# Mutating a nanobody against a bacterial RidA family protein

The target is a bacterial RidA family protein with this sequence: MARQNISSGGRFEPVFGYSRAVRVGNQVFVSGTTARDPHLDGTDAYQQAKAVLDIINAVLAEAGSSPAAVVRTVTYVTDIGDAELVAKAHSEVFGDVLPAATMVEVSGLMDPRMKVEIEAHAVEE

The starting nanobody, numbered sequentially along its chain, is: QVQLQESGGGLVQAGGSLRLSCAASERLRGAGVFGWFRQGPGKEREFAAAILRIGGITYYADSVKGRFTISRDNDKNTVYLQMNSLKPDDTAVYYCAAMFNPFDGNDDDEDDYDYWGQGTQVTVSS

Co-folded model of the target and the binder:
């Protein structure tokens, strides 16, 4: 069964034992993704979610997939009051795709400025 | 508010040694990477060294490898750069920097560092 580990290009990946995404056959698993500068300072959860989804979509393309194949997302927010802002960004990308989705509040993400993290799972037909 | 503060810069003769310190605020204790960058007269800022919080793994620019040593004291939340066998080309303002999220990051890419100190001048005379 073919397996492809997709690198972010980051030199710390071997230290952490992680990949940006993994493709196994017709499935793609995209690691939890957050916004990065310049999309962290002075941005709200909608803006951060859009930046996150841009990264996820680029990674899906690198894996030979697309947002159309996404069947599952999990969204982590630091403030559940941001749910509608994040849902807006999610709907703009997945409104015609309709993946099974979860959103939950967590006590924090890696950087205190981060408001949202998203992971995605795609299944190619 | 100052998040990173460098000290220990100064004037030193070629062949000499200096030790730079970078005191990090408590909010940066969880940062995944600390690095040192430097900017010589009329030059672009360049990477010198980095230390990863987990495992203490270190990275060095080729120009300083073997002469500089980066280290971290977690109790003091302080990062050090021991600079030996200094050369006039090492003259620069040295900046401490911190990267919170090292996932997808690179040690030598200044755009991946979120917080920066004010810099400390190191001058190496011939």
């Amino acid at each position: 069964m073919a397996r492809q580990n997709i690198s972010s290009g980051g030199r710390f990946e071997p230290v952490f034992g992680y990949s940006r995404a993994v493709r196994v056959g017709n499935q793609v698993f995209v690691s939890g993704t957050t916004a990065r500068d310049p999309h962290l300072d002075g941005t709200d959860a909608y803006q951060q979610a859009k930046a996150v989804l841009d990264i996820i979509n680029a990674v899906l393309a690198e894996a030979g997939s697309s947002p159309a194949a996404v069947v599952r997302t999990v969204t982590y927010v630091t403030d559940i009051g941001d749910a509608e802002l994040v849902a807006k960004a999610h709907s703009e990308v997945f409104g015609d795709v309709l993946p099974a989705a979860t959103m939950v509040e967590v006590s924090g993400l890696m950087d205190p400025r981060m408001k949202v993290e998203i992971e995605a799972h795609a299944v190619e037909e | 508010q100052v998040q990173l503060q460098e000290s220990g810069g100064g004037l030193v003769q070629a062949g000499g040694s200096l030790r730079l310190s970078c005191a990090a605020s408590e909010r940066l204790r969880g940062a995944g990477v600390f690095g040192w960058f430097r900017q010589g007269p009329g030059k672009e800022r360049e990477f010198a060294a980095a230390i990863l919080r987990i495992g203490g793994i270190t990275y060095y620019a080729d120009s300083v490898k073997g002469r500089f040593t980066i280290s971290r004291d977690n109790d003091k939340n302080t990062v050090y750069l021991q600079m030996n066998s200094l050369k006039p080309d090492d003259t620069a303002v040295y900046y401490c920097a911190a990267m919170f999220n090292p996932f997808d990051g690179n040690d030598d890419d200044e755009d991946d560092y979120d917080y920066w100190g004010q810099g400390t001048q190191v001058t190496v005379s011939s």

All structures and binding outcomes here come from computation, and none has been measured.

## Trial 1: Asp104Tyr

What Asp104Tyr produces is weaker predicted binding. In the nanobody's CDR3, Asp104 forms salt bridges with target Arg20 and Arg36 and hydrogen bonds to target Ser8 and Tyr18. The tyrosine variant cannot be placed reliably on the target. A bulky, neutral ring probably suits this polar, arginine-flanked site less well than a compact carboxylate.

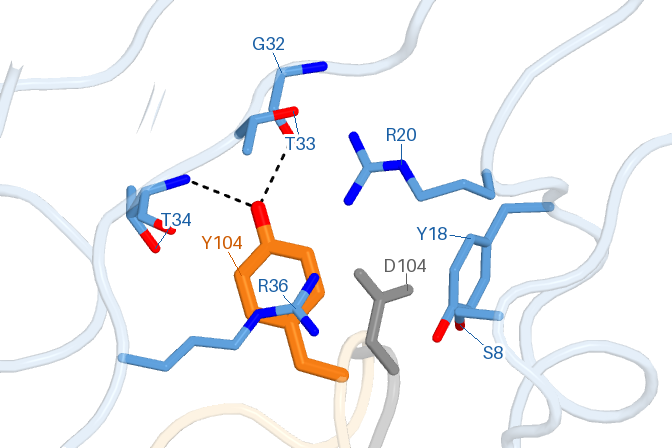
Asp104Tyr is shown near target Ser8, Tyr18, Arg20 and Arg36, with the old side chain gray, the new one orange and target residues blue. In every panel, a dashed line is a polar contact in that particular model; a bond that most other predictions lack is treated as absent in the text.

## Trial 2: Asn101Leu/Asp104Asn

In the presence of Asn101Leu/Asp104Asn, predicted binding appears diminished. In CDR3, Asn101 rests against target Met110 and Met114, plausible neighbors for leucine, while asparagine at 104 keeps aspartate's shape without its charge. The variant has no dependable binding geometry. Lost attraction to the target's arginines is a likely cause, although the mutations are not tested separately.

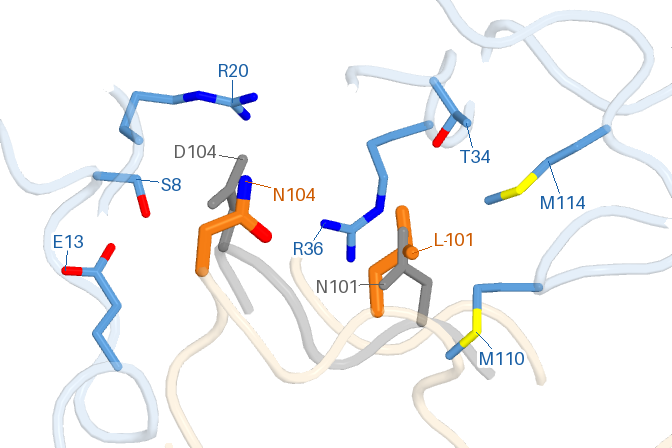
Asn101Leu/Asp104Asn is shown with target Arg20, Arg36, Met110 and Met114.

## Trial 3: Ile54Thr/Tyr59Arg

What Ile54Thr/Tyr59Arg does to modelled binding is weaken it. These CDR2 positions originally cover nonpolar target residues, Ile54 touching Phe16 and Tyr59 touching Phe12. Thr54 makes no lasting contact, and Arg59 brings a positive charge close to target Arg11.

The binder's Leu52 and Ile57 also lose target Val15, and its Met99 loses target Phe12. Looser hydrophobic packing and charge repulsion probably outweigh a new backbone hydrogen bond from binder Phe103 to target Tyr18.

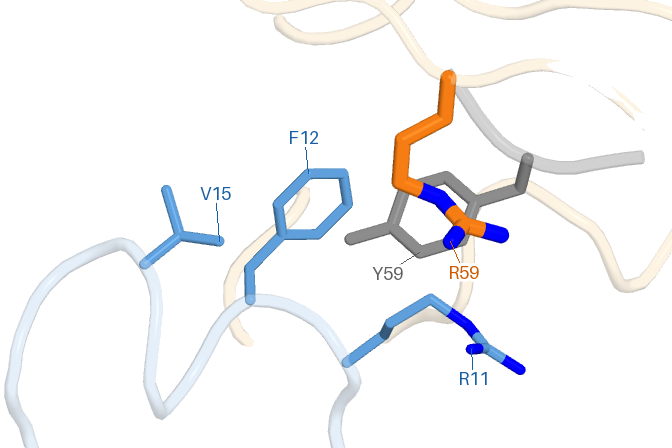
Tyr59Arg is shown with target Arg11, Phe12 and Val15.

## Trial 4: Asp104Gln

The Asp104Gln variant is predicted to be a worse binder than the running best, which is still the starting design. Glutamine can form hydrogen bonds but cannot replace aspartate's salt bridges to target Arg20 and Arg36, and the variant's placement is uncertain. This single mutation suggests that polarity alone is not enough here.

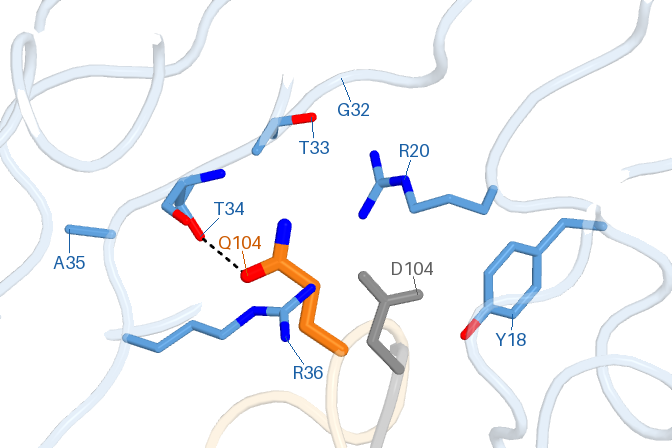
Asp104Gln is shown with target Tyr18, Arg20, Thr34 and Arg36.

## Trial 5: Phe100Tyr/Pro102Gly

What Phe100Tyr/Pro102Gly produces is much weaker predicted binding. In CDR3, Phe100 lies against target Asp111 and Pro112, and Pro102 against target Phe12 and Phe16. No convincing complex emerges for the variant. Tyrosine adds only a hydroxyl, whereas glycine removes a ring that both packs and restrains the backbone. Glycine is therefore the likelier cause, though its effect is not isolated.

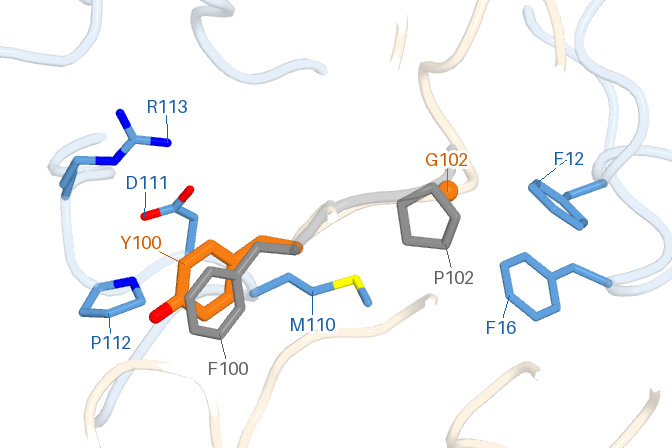
Phe100Tyr/Pro102Gly is shown with target Phe12, Phe16, Asp111 and Pro112.

## Trial 6: Asn101Asp/Asp107Pro

With Asn101Asp/Asp107Pro, computed binding appears enhanced. Asp101 keeps asparagine's packing on target Met110 and Met114 and adds a salt bridge and a backbone hydrogen bond to target Arg36, which loses its bridge to binder Asp104. Further along CDR3, Pro107 gives up aspartate's salt bridge to target Arg11 but packs against that residue and still touches target Phe12.

The added charge at 101 or a stiffer loop at 107 could account for the gain. Both mutations are carried forward in the new running best.

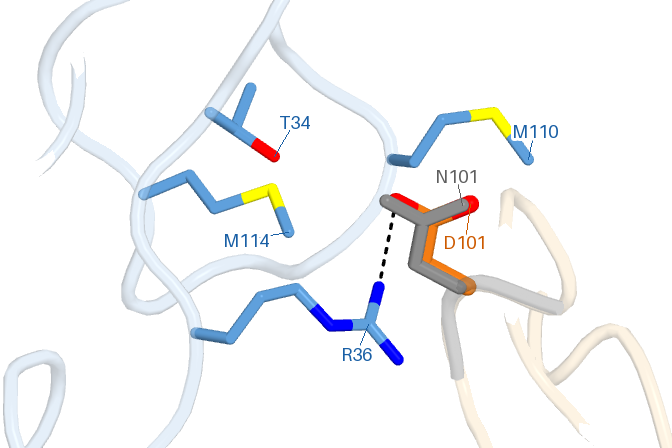
Asn101Asp is shown with target Arg36, Met110 and Met114.

## Trial 7: Tyr59Ser

What Tyr59Ser does to predicted binding is weaken it. The tyrosine ring rests on target Phe12, whereas the small serine only grazes target Arg11. Binder Phe103 gains contact with target Met110, but binder Leu52 loses target Val15, Met99 loses target Phe12, and Asp101 loses its backbone hydrogen bond to target Arg36. The ring seems to help seat its neighbors as well as supplying its own contact.

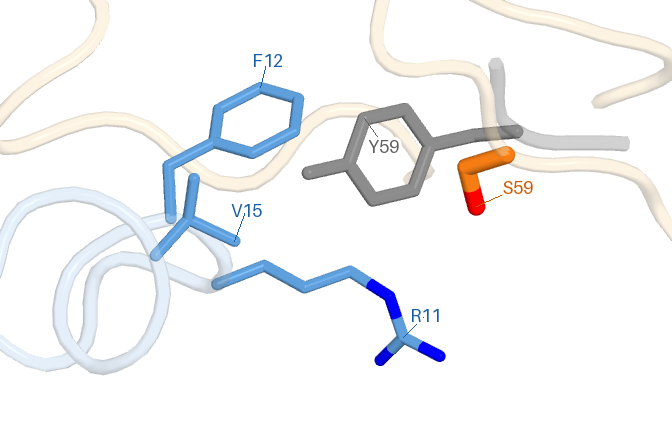
Tyr59Ser is shown with target Arg11, Phe12 and Val15.

## Trial 8: Phe103Arg/Asp114Asn

The Phe103Arg/Asp114Asn variant looks, in the model, like a better binder than the running best. In CDR3, Arg103 preserves phenylalanine's packing on target Tyr18, adds packing on target Met110 and forms a salt bridge with target Glu117. Arginine's long stem and charged tip suit this mixed surface. Backbone hydrogen bonds from binder position 103 to target Arg36 and from Asp104 to target Tyr18 are lost.

Binder Asp114, also in CDR3, bridges to target Arg113 but sits near the like charges of target Asp37 and Asp111. Asparagine gives up the bridge, removes the repulsion and hydrogen bonds to Asp37. Either mutation may supply the gain, and both are kept.

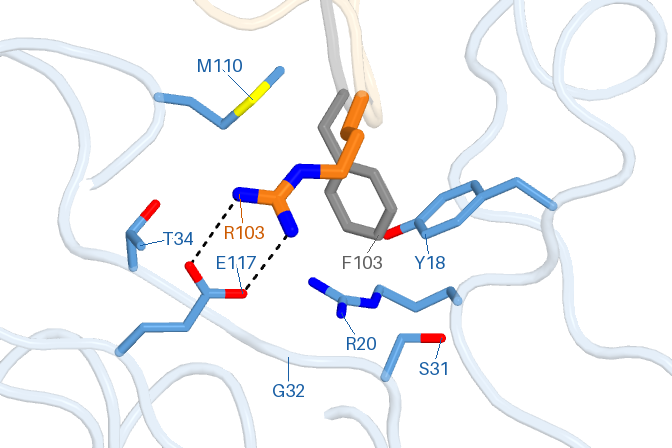
Phe103Arg is shown with target Tyr18, Met110 and Glu117.

## Trial 9: Asp101Thr/Asp104Glu

What Asp101Thr/Asp104Glu produces is far weaker modelled binding. Thr101 touches target Met114 in place of Met110. Glu104 keeps the salt bridges that Asp104 makes here with target Arg20 and Arg36, and the hydrogen bond to target Tyr18, but loses the one to target Ser8. Binder Arg103 gains packing on target Phe16.

These modest shifts do not fully explain so large a drop. The missing charge at 101 or the extra length at 104 may matter.

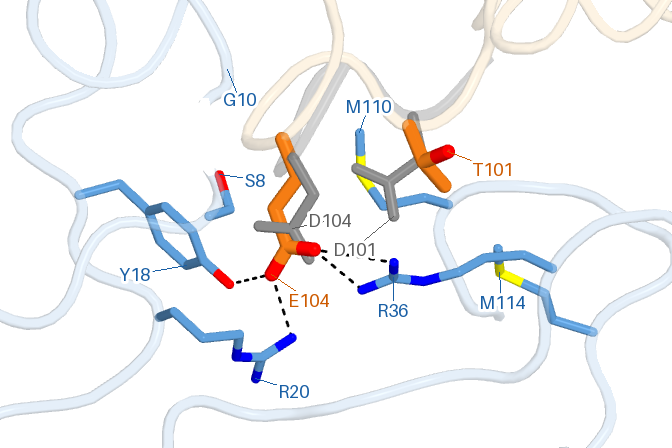
Asp101Thr/Asp104Glu is shown with target Ser8, Tyr18, Arg20, Arg36, Met110 and Met114.

## Trial 10: Tyr115Pro

In the presence of Tyr115Pro, predicted binding appears enhanced. Tyr115, at the end of CDR3, hydrogen bonds to target Arg113, while proline has no persistent contact with the target. The contacts therefore do not explain the gain; proline may favor a loop shape suited to binding. The mutation joins the running best.

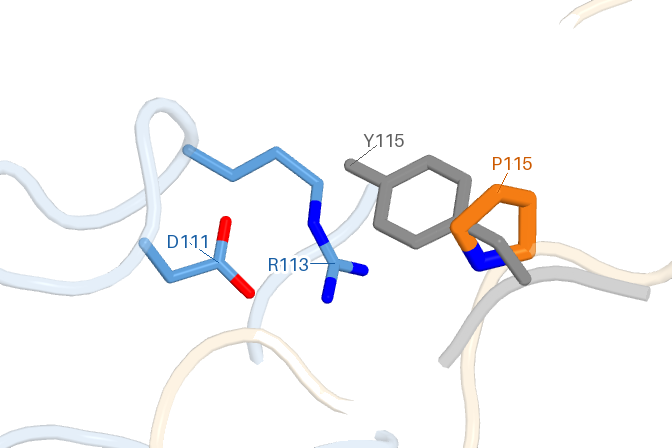
Tyr115Pro is shown with target Asp111 and Arg113.

## Trial 11: Tyr59Ile/Pro102Ile

What Tyr59Ile/Pro102Ile does to computed binding is weaken it sharply. Both isoleucines still touch target Phe12, but Ile102 lacks proline's contact with target Phe16. Hydrophobicity alone seems insufficient: tyrosine's flat ring, proline's backbone constraint or both may be needed.

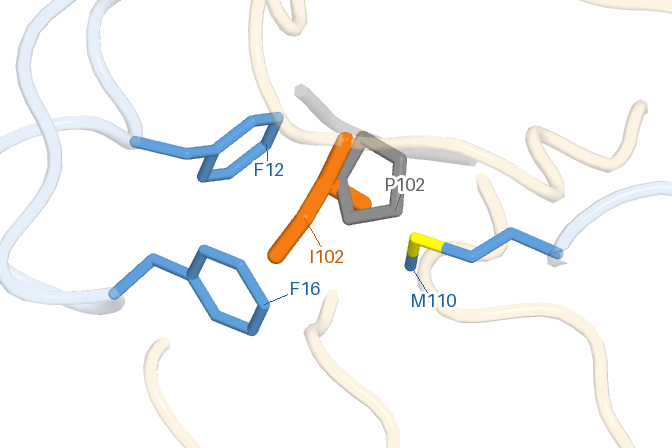
Pro102Ile is shown with target Phe12, Phe16 and Met110.

## Trial 12: Tyr59Arg/Asp108Glu

The Tyr59Arg/Asp108Glu variant is expected to bind less well than the running best. In CDR3, Glu108 preserves aspartate's salt bridge to target Arg11. Arg59 gives up tyrosine's packing on target Phe12 and only brushes target Arg11 and Val15. That loss is the likelier cause, in keeping with Tyr59Ser, although the longer acid could contribute.

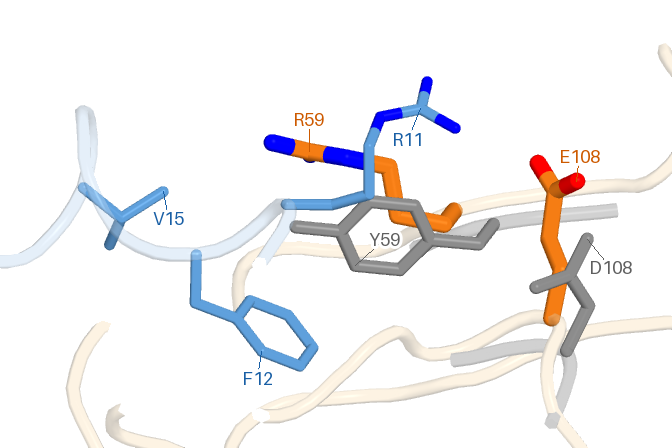
Tyr59Arg/Asp108Glu is shown with target Arg11, Phe12 and Val15.

## Trial 13: Asn106Asp/Pro107Val

What Asn106Asp/Pro107Val produces is a steep fall in predicted binding. In CDR3, Asp106 retains asparagine's hydrogen bond to the backbone of target Arg11, and Val107 retains proline's contact with target Phe12. However, both positions stop packing against Arg11. That loss, perhaps with a more flexible loop, may explain the fall, and an extra negative charge near the arginine does not make up for it.

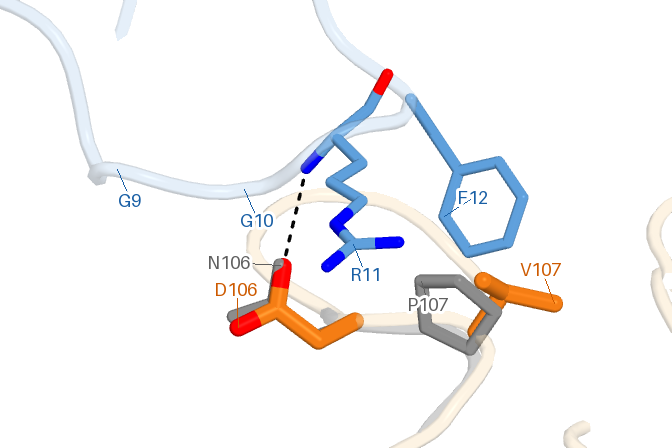
Asn106Asp/Pro107Val is shown with target Gly10, Arg11 and Phe12.

## Trial 14: Val33Ile/Leu52Ser

With Val33Ile/Leu52Ser, modelled binding appears diminished. In CDR1, Ile33 touches target Phe12 just as valine does. In CDR2, Leu52 spans target Phe12, Val15 and Phe16, while serine keeps no stable contact. Binder Ile54 picks up Phe16, but a small polar residue at 52 probably leaves this hydrophobic patch poorly covered.

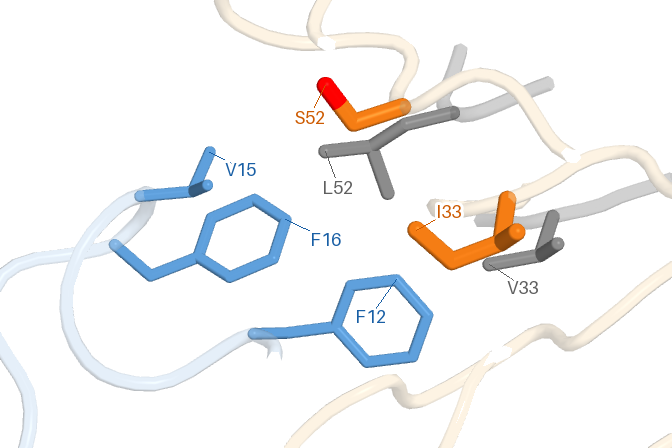
Val33Ile/Leu52Ser is shown with target Phe12, Val15 and Phe16.

## Trial 15: Arg103Lys/Pro107Lys

What Arg103Lys/Pro107Lys does to predicted binding is weaken it greatly. Lys103 still touches target Tyr18 but loses the packing on target Met110 and the salt bridge to target Glu117, suggesting that arginine's reach and broad tip matter. Lys107 stays on target Phe12 but replaces packing on target Arg11 with a nearby like charge. Binder Asp101 also loses target Met114. Both mutations plausibly contribute.

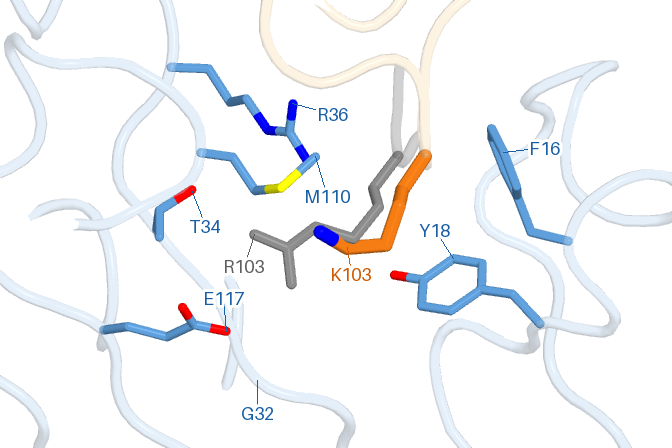
Arg103Lys is shown with target Tyr18, Met110 and Glu117.

## Trial 16: Val33Asp/Asp104Ser

The Val33Asp/Asp104Ser variant looks, by prediction, like a far worse binder than the running best. Asp33 puts a charge where valine meets target Phe12. Ser104 removes the carboxylate that pairs with target Arg20 and hydrogen bonds to target Ser8 and Tyr18. The variant has no reliable position on the target, and either change could be responsible.

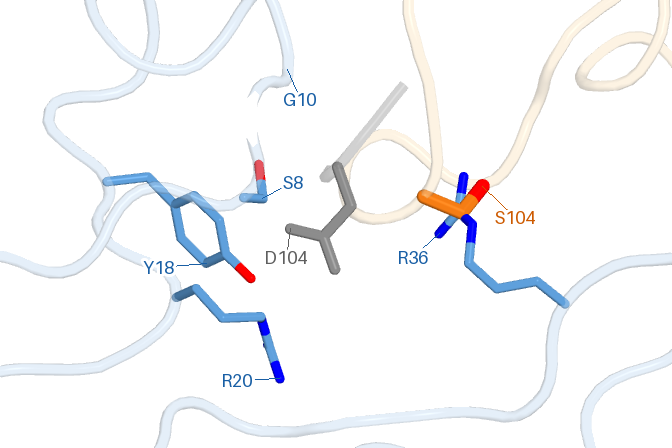
Asp104Ser is shown with target Ser8, Tyr18, Arg20 and Arg36, the variant being laid onto the earlier design's pose.

## The final design

The best design overall comes from trial 10 and carries Asn101Asp/Phe103Arg/Asp107Pro/Asp114Asn/Tyr115Pro. It is predicted to bind far better than the starting nanobody, with a confidently modelled interface.

Its sequence is: QVQLQESGGGLVQAGGSLRLSCAASERLRGAGVFGWFRQGPGKEREFAAAILRIGGITYYADSVKGRFTISRDNDKNTVYLQMNSLKPDDTAVYYCAAMFDPRDGNPDDEDDYNPWGQGTQVTVSS

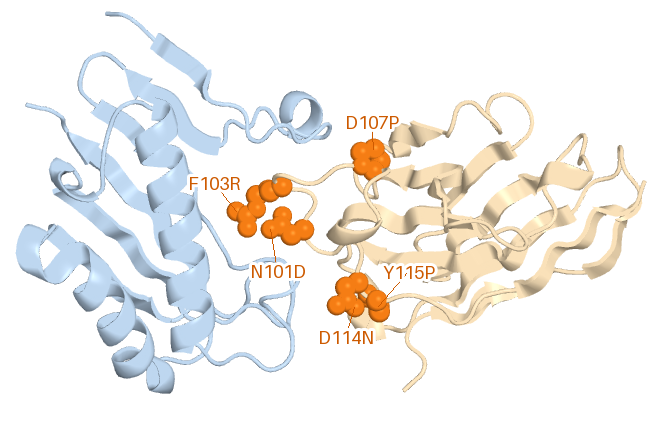
The whole final complex is shown with the target pale blue, the binder pale orange and the side chains that differ from the start as orange spheres.

## What this target wants from a binder

The predictions favor close nonpolar cover for target Phe12, Val15 and Phe16, supplied by binder Val33, Leu52, Ile57, Tyr59, Met99 and Pro102. An aromatic ring at 59, a sizable aliphatic side chain at 52 and proline at 102 appear especially useful. Nearby, binder Phe100 rests on target Asp111 and Pro112.

In CDR3, they favor a short acid at 104 for target Ser8, Tyr18 and Arg20, since every variant replacing it fares worse. They also favor arginine at 103 reaching target Glu117, aspartate at 101 beside target Met110 and Met114, and neutral asparagine at 114 hydrogen bonding to target Asp37 and Asp41, though these three are tested only in combinations. Target Arg11 is best served by backbone hydrogen bonding from Gly105, packing from Asn106 and Pro107, and a salt bridge from Asp108. Proline at 115 is favored despite making no steady contact.

The predictions argue against small or charged residues over the hydrophobic patch, positive charges beside target Arg11, and replacing the CDR3 prolines at 102 and 107. Even swaps that keep the charge, such as Asp104Glu and Arg103Lys, appear only in much weaker variants, so length and shape seem to deserve as much care as charge.